Q: How can a small binder cover a patch of beta strands and loops where hydrophobic side chains lie among polar and charged ones?

A: That is the problem posed by this target, the ATP synthase epsilon chain from unclassified Elusimicrobiota. Every structure and outcome here is computed, and none has been checked by experiment.

Q: These are the sequences.

Target: MKEKILLSIVTPEKGYLTEGKVDFVTLPALEGEMGILPGHISFVVHLKDGFLRYSSDGEEEMFAILGGFAQVDKNKVIVLAEGAELTKEIDEELARQEYQKAKDDLSKKGAAVDLDAANASLRRSSLRIKALELKGKIRRRKK

Starting binder: SEEEEEKEKEKGEILYILREVAESIEEKIEKKEKEGGSDENKKKLRSLKRAYDIVRNMIGEVKNQ

A model of the two together, with the target as the first chain:
Amino acid sequence: MKEKILLSIVTPEKGYLTEGKVDFVTLPALEGEMGILPGHISFVVHLKDGFLRYSSDGEEEMFAILGGFAQVDKNKVIVLAEGAELTKEIDEELARQEYQKAKDDLSKKGAAVDLDAANASLRRSSLRIKALELKGKIRRRKK
Amino acid sequence: SEEEEEKEKEKGEILYILREVAESIEEKIEKKEKEGGSDENKKKLRSLKRAYDIVRNMIGEVKNQ
């Protein structure tokens, strides 16, 4: 009998896969990519910005994750993140626009720019662009 | 409005999960504090306390929505 992982991904805005049954999960742990199998002893792992991968019935999916931690308990994995986005749902043009605006805002002189918001936008859009590059969906931008 | 009621319902579901995780971590912290001060135990305790801080901050973020 093949054990399944019950995966939940939770952000302040929304929950995803509330105890969804998956075969395995790979987490963007601070120390590097970490694979989770059923039956682990309870522990907590801290996450960096990166990609969560999981497989369900031979189909792999990927979330872009903005930092947080995961709680692993036996066959349950609960990911608590500041942001999460299914990578197949990322809009390439919007991601590029957000990235460019954030870069422009950070390079401006004067007090008209909210630097915290610009940095957050850059963090989010950079991860989105990286996700699209990994899937081969966009050309790298020329400099 | 119907949209506001659905958002409040989802907000409550998120808070429930976050509070359950916070409680679980708090219990683990209490157990580790009783086990004494080995280097490995101190590292695990710091990791649990960081996770607790993160989940408490997330609870606050949800409440401010």
């Amino acid at each position: 009998m093949k054990e399944k992982i019950l995966l939940s991904i939770v952000t302040p805005e929304k929950g995803y896969l509330t105890e969804g049954k998956v075969d395995f999960v790979t987490l963007p742990a601070l120390e590097g990519e970490m694979g989770i199998l059923p039956g682990h002893i309870s522990f907590v792992v801290h996450l960096k910005d990166g990609f969560l991968r999981y497989s369900s019935d031979g189909e792999e999916e990927m979330f872009a994750i903005l930092g947080g931690f995961a709680q692993v308990d036996k066959n349950k994995v609960i990911v608590l993140a500041e942001g999460a986005e299914l990578t197949k749902e990322i809009d390439e043009e919007l991601a590029r626009q957000e990235y460019q605006k954030a870069k422009d805002d950070l390079s401006k002189k004067g007090a008209a720019v909210d630097l915290d918001a610009a940095n957050a936008s850059l963090r989010r859009s950079s991860l989105r662009i990286k996700a699209l590059e990994l899937k081969g969906k966009i050309r790298r931008r020329k400099k | 409005s119907e949209e506001e009621e659905e958002k409040e319902k989802e907000k409550g579901e998120i808070l429930y999960i976050l509070r359950e995780v916070a409680e679980s971590i708090e219990e683990k912290i209490e157990k580790k504090e009783k086990e004494g001060g080995s280097d490995e135990n101190k590292k695990k305790l710091r990791s649990l306390k960081r996770a607790y801080d993160i989940v408490r901050n997330m609870i606050g973020e949800v409440k401010n929505q």

How do they meet?

A: Two binder helices lie across the target's V10, P12, F69 and L80, with hydrogen bonds to its H46 and Q71.

Q: What does L18W/K28Y do to the binder?

A: It ranks far lower. In the first helix, L18 touches target L80, while K28 only grazes target S42 and Q71. With both enlarged, no reliable pose emerges, and neither substitution can be singled out.

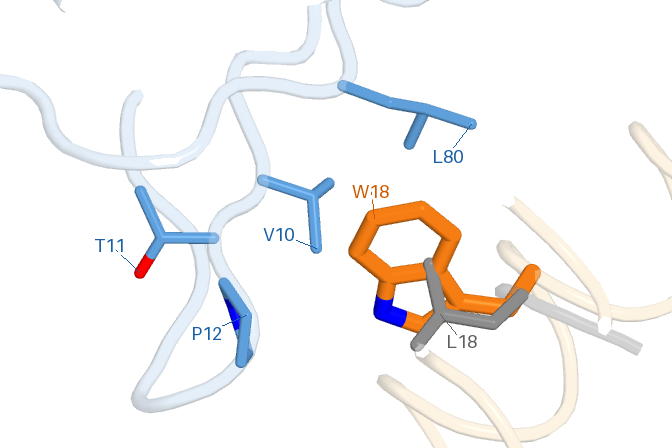
L18W beside target V10, T11, P12 and L80, with the old side chain gray, the new one orange and target residues blue. These views use one predicted model apiece and draw its polar contacts as dashes; only those that persist from model to model count as bonds in the text.

Q: And V21L/V62Y?

A: The modelled interaction gets much weaker. L21 keeps target F69 and L80 but trades I78 for Q71. In the second helix, Y62 reaches beyond target P12 to hydrogen-bond with the backbone of T11, K14 and G15, while binder E10 and I14 lose target K14. New hydrogen bonds evidently need not outweigh disturbed packing.

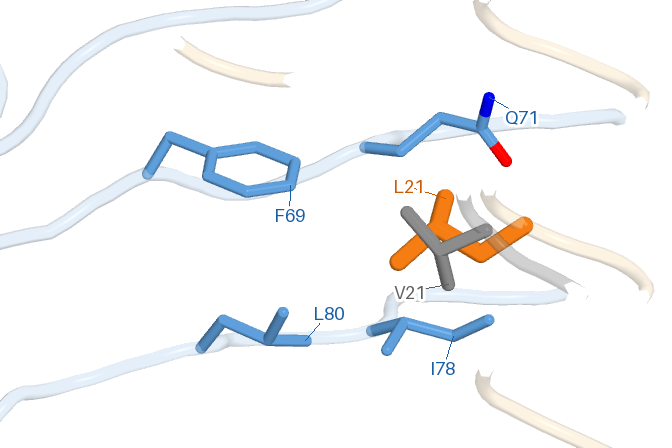
V21L with target F69, Q71, I78 and L80.

Q: What about R50L, in the second helix?

A: This is a much poorer predicted binder. R50 lies against target H46, whereas leucine finds no lasting partner and the pose changes. Arginine's reach or its charged tip may matter.

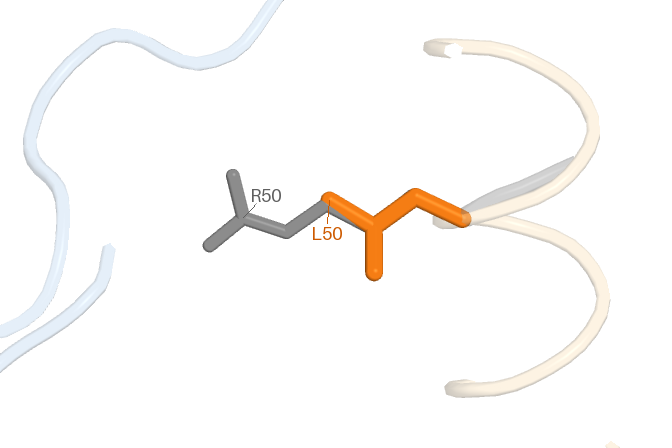
R50L, with the old binder overlaid on the new pose and no target residue near enough to draw.

Q: How does M58F fare?

A: It ranks far below the start. Methionine, in the second helix, touches target T11, P12 and L80. The ring gives up T11 and adds A81 and E82, a shift that does not by itself explain the drop.

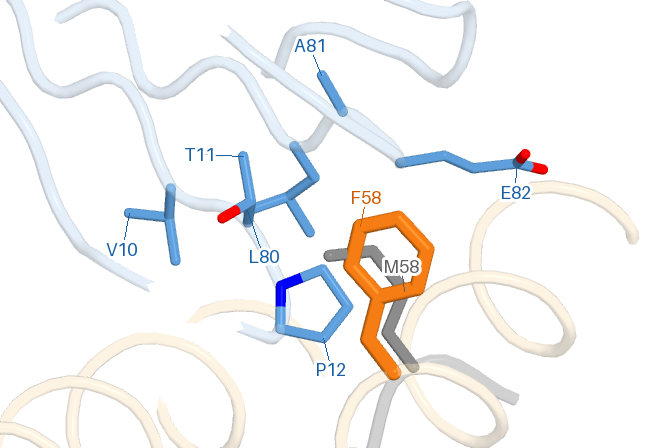
M58F with target V10, T11, P12, L80, A81 and E82.

Q: And S24L?

A: The modelled interaction weakens sharply. The hydroxyl of S24, in the first helix, hydrogen-bonds to target Q71. Leucine cannot make that bond and hardly reaches Q71, which probably accounts for the loss.

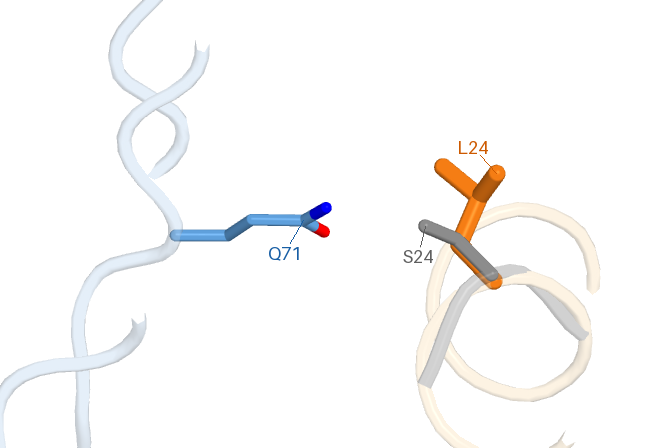
S24L with target Q71.

Q: What happens with R19Y/R50I?

A: The design ranks much lower. R19 has no stable target contact to begin with, R50 rests on target H46, and the variant has no dependable pose. Given R50L, losing R50 is a plausible cause, though it is not isolated here.

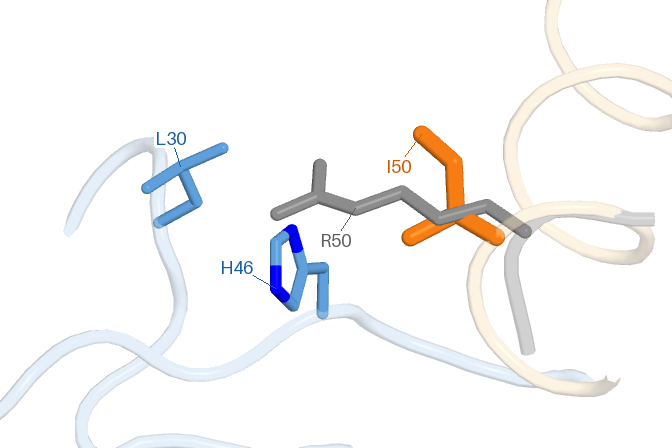
R50I with target L30 and H46.

Q: What about I17V/I54L?

A: Predicted binding is far poorer. I17 sits against target V10, and the shorter valine only brushes V10 and I78. L54 still meets target F69, as isoleucine does. Lost reach at 17 or altered branching at 54 could be responsible.

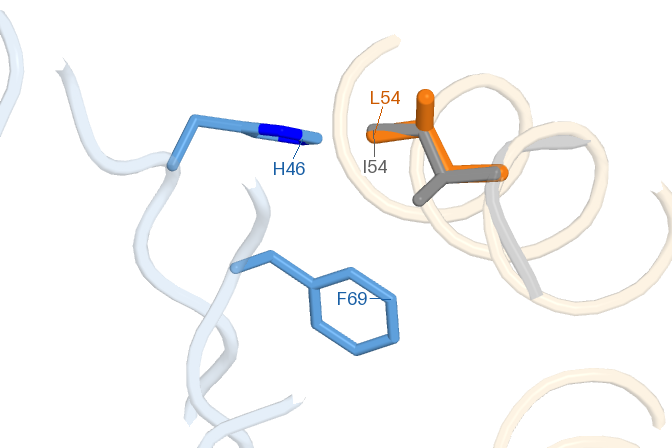
I54L with target H46 and F69.

Q: And L18F?

A: It ranks higher and becomes the best design so far. Leucine touches only target L80, while phenylalanine spans V10, T11, P12 and L80. Binder I14 also gains target P12, and binder M58 gains target E82. The flat, nonpolar ring seems to cover surface that leucine leaves unfilled.

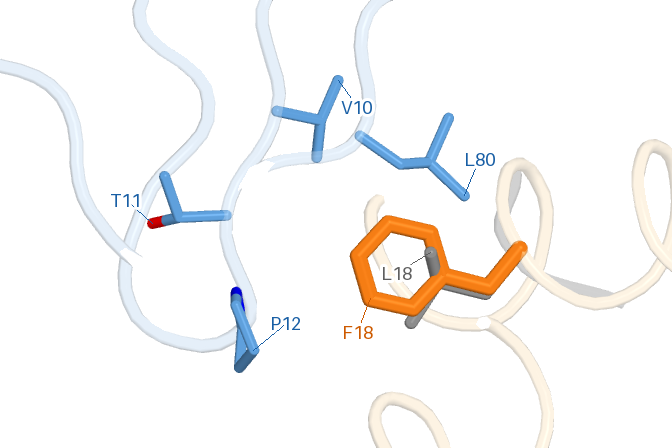
L18F with target V10, T11, P12 and L80.

Q: With F18 carried forward, what does M58Q do?

A: It ranks far lower. M58 now lies against target P12, L80, A81 and E82, and glutamine leaves the pose uncertain. An amide of similar length probably suits this largely nonpolar spot poorly.

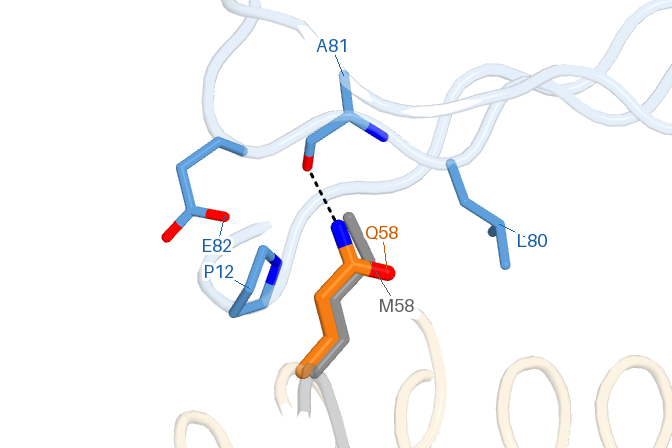
M58Q with target P12, L80, A81 and E82.

Q: How about I17M/E61F?

A: The result is a much poorer predicted binder. I17 contacts target V10, and E61 contacts target P12 while sitting near the like-charged E82. Removing that potential repulsion sounds helpful, but the pair gives no trustworthy pose, so their separate effects are unknown.

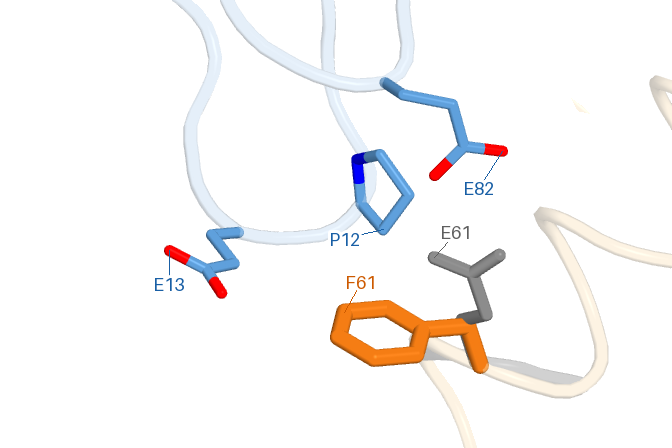
E61F, overlaid on the earlier design's pose, with target P12, E13 and E82.

Q: And E10Y/I25M?

A: The modelled interaction is far weaker. In the first helix, E10 touches target K14 and hydrogen-bonds to the backbone of G15, while I25 meets target F69. Either substitution could be why the variant lacks a convincing pose.

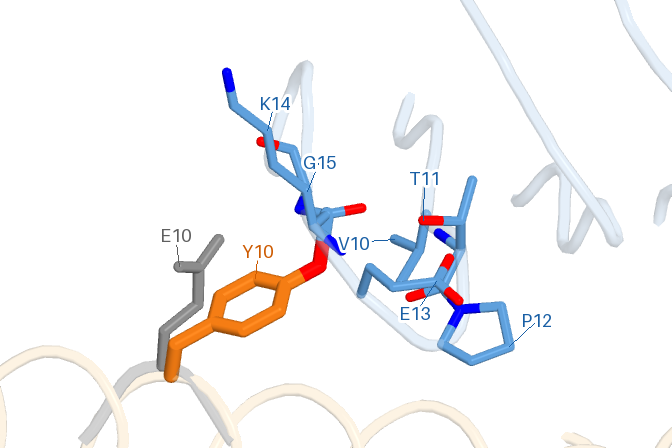
E10Y with target V10, T11, P12, E13, K14 and G15.

Q: What does A51Y do?

A: It ranks far below the best design so far. The methyl of A51, in the second helix, sits directly against target F69. With tyrosine no clear pose is found, probably because there is no room for a ring.

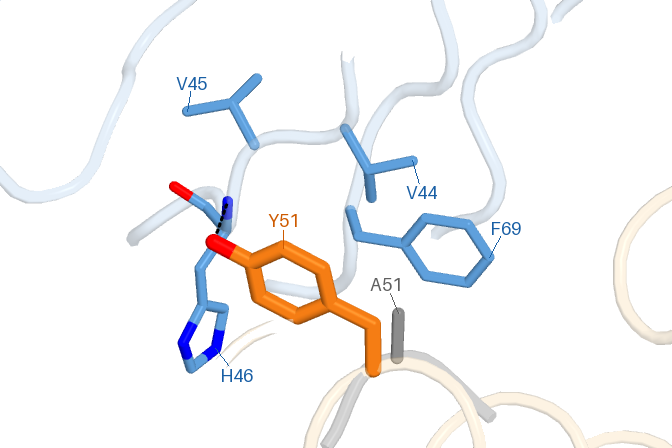
A51Y with target V44, V45, H46 and F69.

Q: And R50Q?

A: Predicted binding is again much poorer. Glutamine is polar, but shorter than arginine and uncharged, and it scarcely touches target H46. Polarity alone seems insufficient.

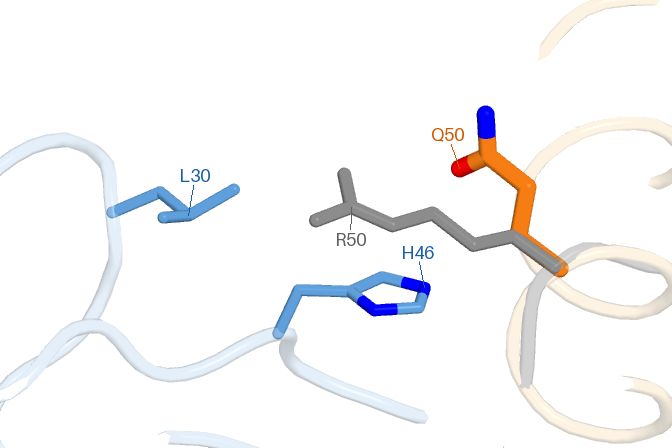
R50Q with target L30 and H46.

Q: What about K7R/M58F?

A: The modelled interaction gets stronger, and both substitutions join F18 in the best design so far. Neither lysine nor arginine at 7 holds a target contact, and F58 touches the same target residues as methionine: P12, L80, A81 and E82. Binder L48 gains target V44, while binder E10 loses its bond to target G15. These contacts do little to explain the gain. Since M58F alone ranks far lower in the starting binder, its effect may depend on F18 or R7, but neither new substitution can take sole credit.

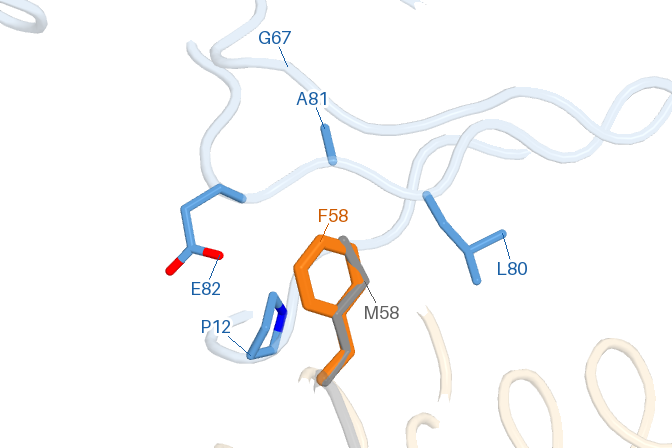
M58F with target P12, G67, L80, A81 and E82.

Q: On that design, what does R50F do?

A: It ranks much lower. Phenylalanine keeps contact with target H46, but binder S47 loses its hydrogen bonds to that histidine, including the backbone one. Arginine may support that arrangement in a way the ring cannot.

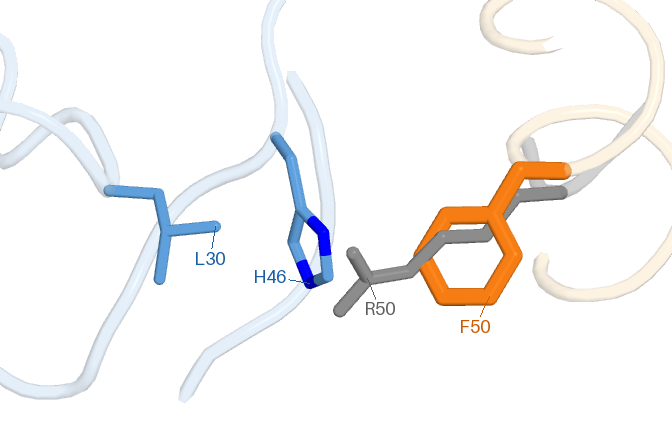
R50F with target L30 and H46.

Q: And F58W?

A: The ranking is essentially unchanged, so F58 stays. Tryptophan touches the same target P12, L80, A81 and E82, and binder E61 is no longer close to target E82. The larger ring appears tolerated without adding anything.

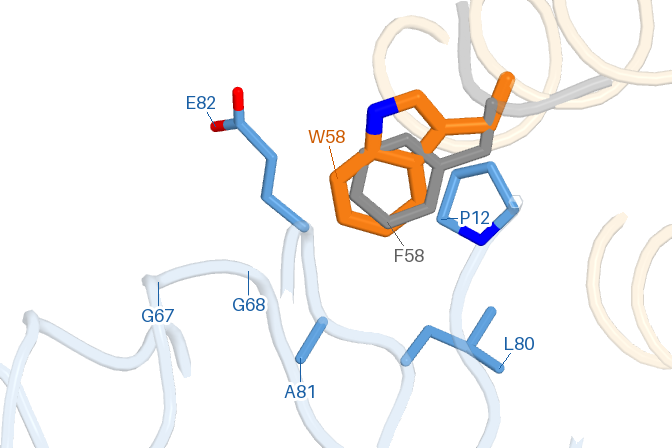
F58W with target P12, G67, G68, L80, A81 and E82.

Q: Which design is best overall?

A: K7R/L18F/M58F, which ranks higher than the start and has a confidently predicted interface.

Its sequence: SEEEEEREKEKGEILYIFREVAESIEEKIEKKEKEGGSDENKKKLRSLKRAYDIVRNFIGEVKNQ

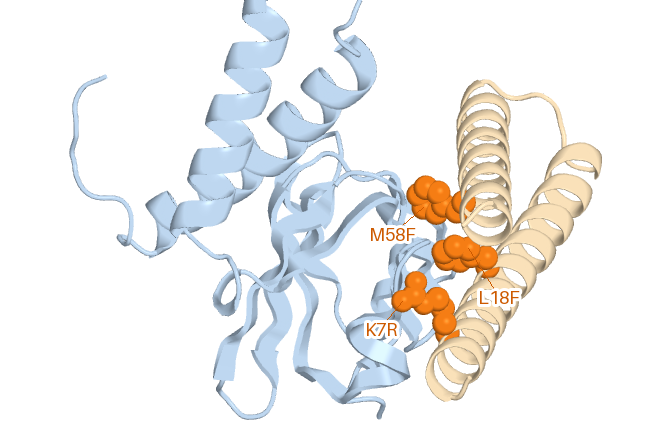
The final complex, with the target pale blue, the binder pale orange and side chains that differ from the start as orange spheres.

Q: What does this target want from a binder?

A: The predictions favor hydrophobic cover over the target's V10, P12 and L80. That means phenylalanine at binder position 18 and, alongside F18 and R7, phenylalanine or tryptophan at 58. Binder V21, I25, A51, I54 and V55 surround target F69, and 51 appears to need a small side chain. On the polar side, they favor binder S24 bonding to target Q71, and binder S47 and R50 meeting target H46.

They argue against tyrosine at 51, glutamine at 58, leucine at 24 and every replacement tried for R50. The substitutions at 10, 17, 19, 21, 25, 28, 54, 61 and 62, like tryptophan at 18, occur only in pairs that rank far lower, so they call for caution without being individually ruled out.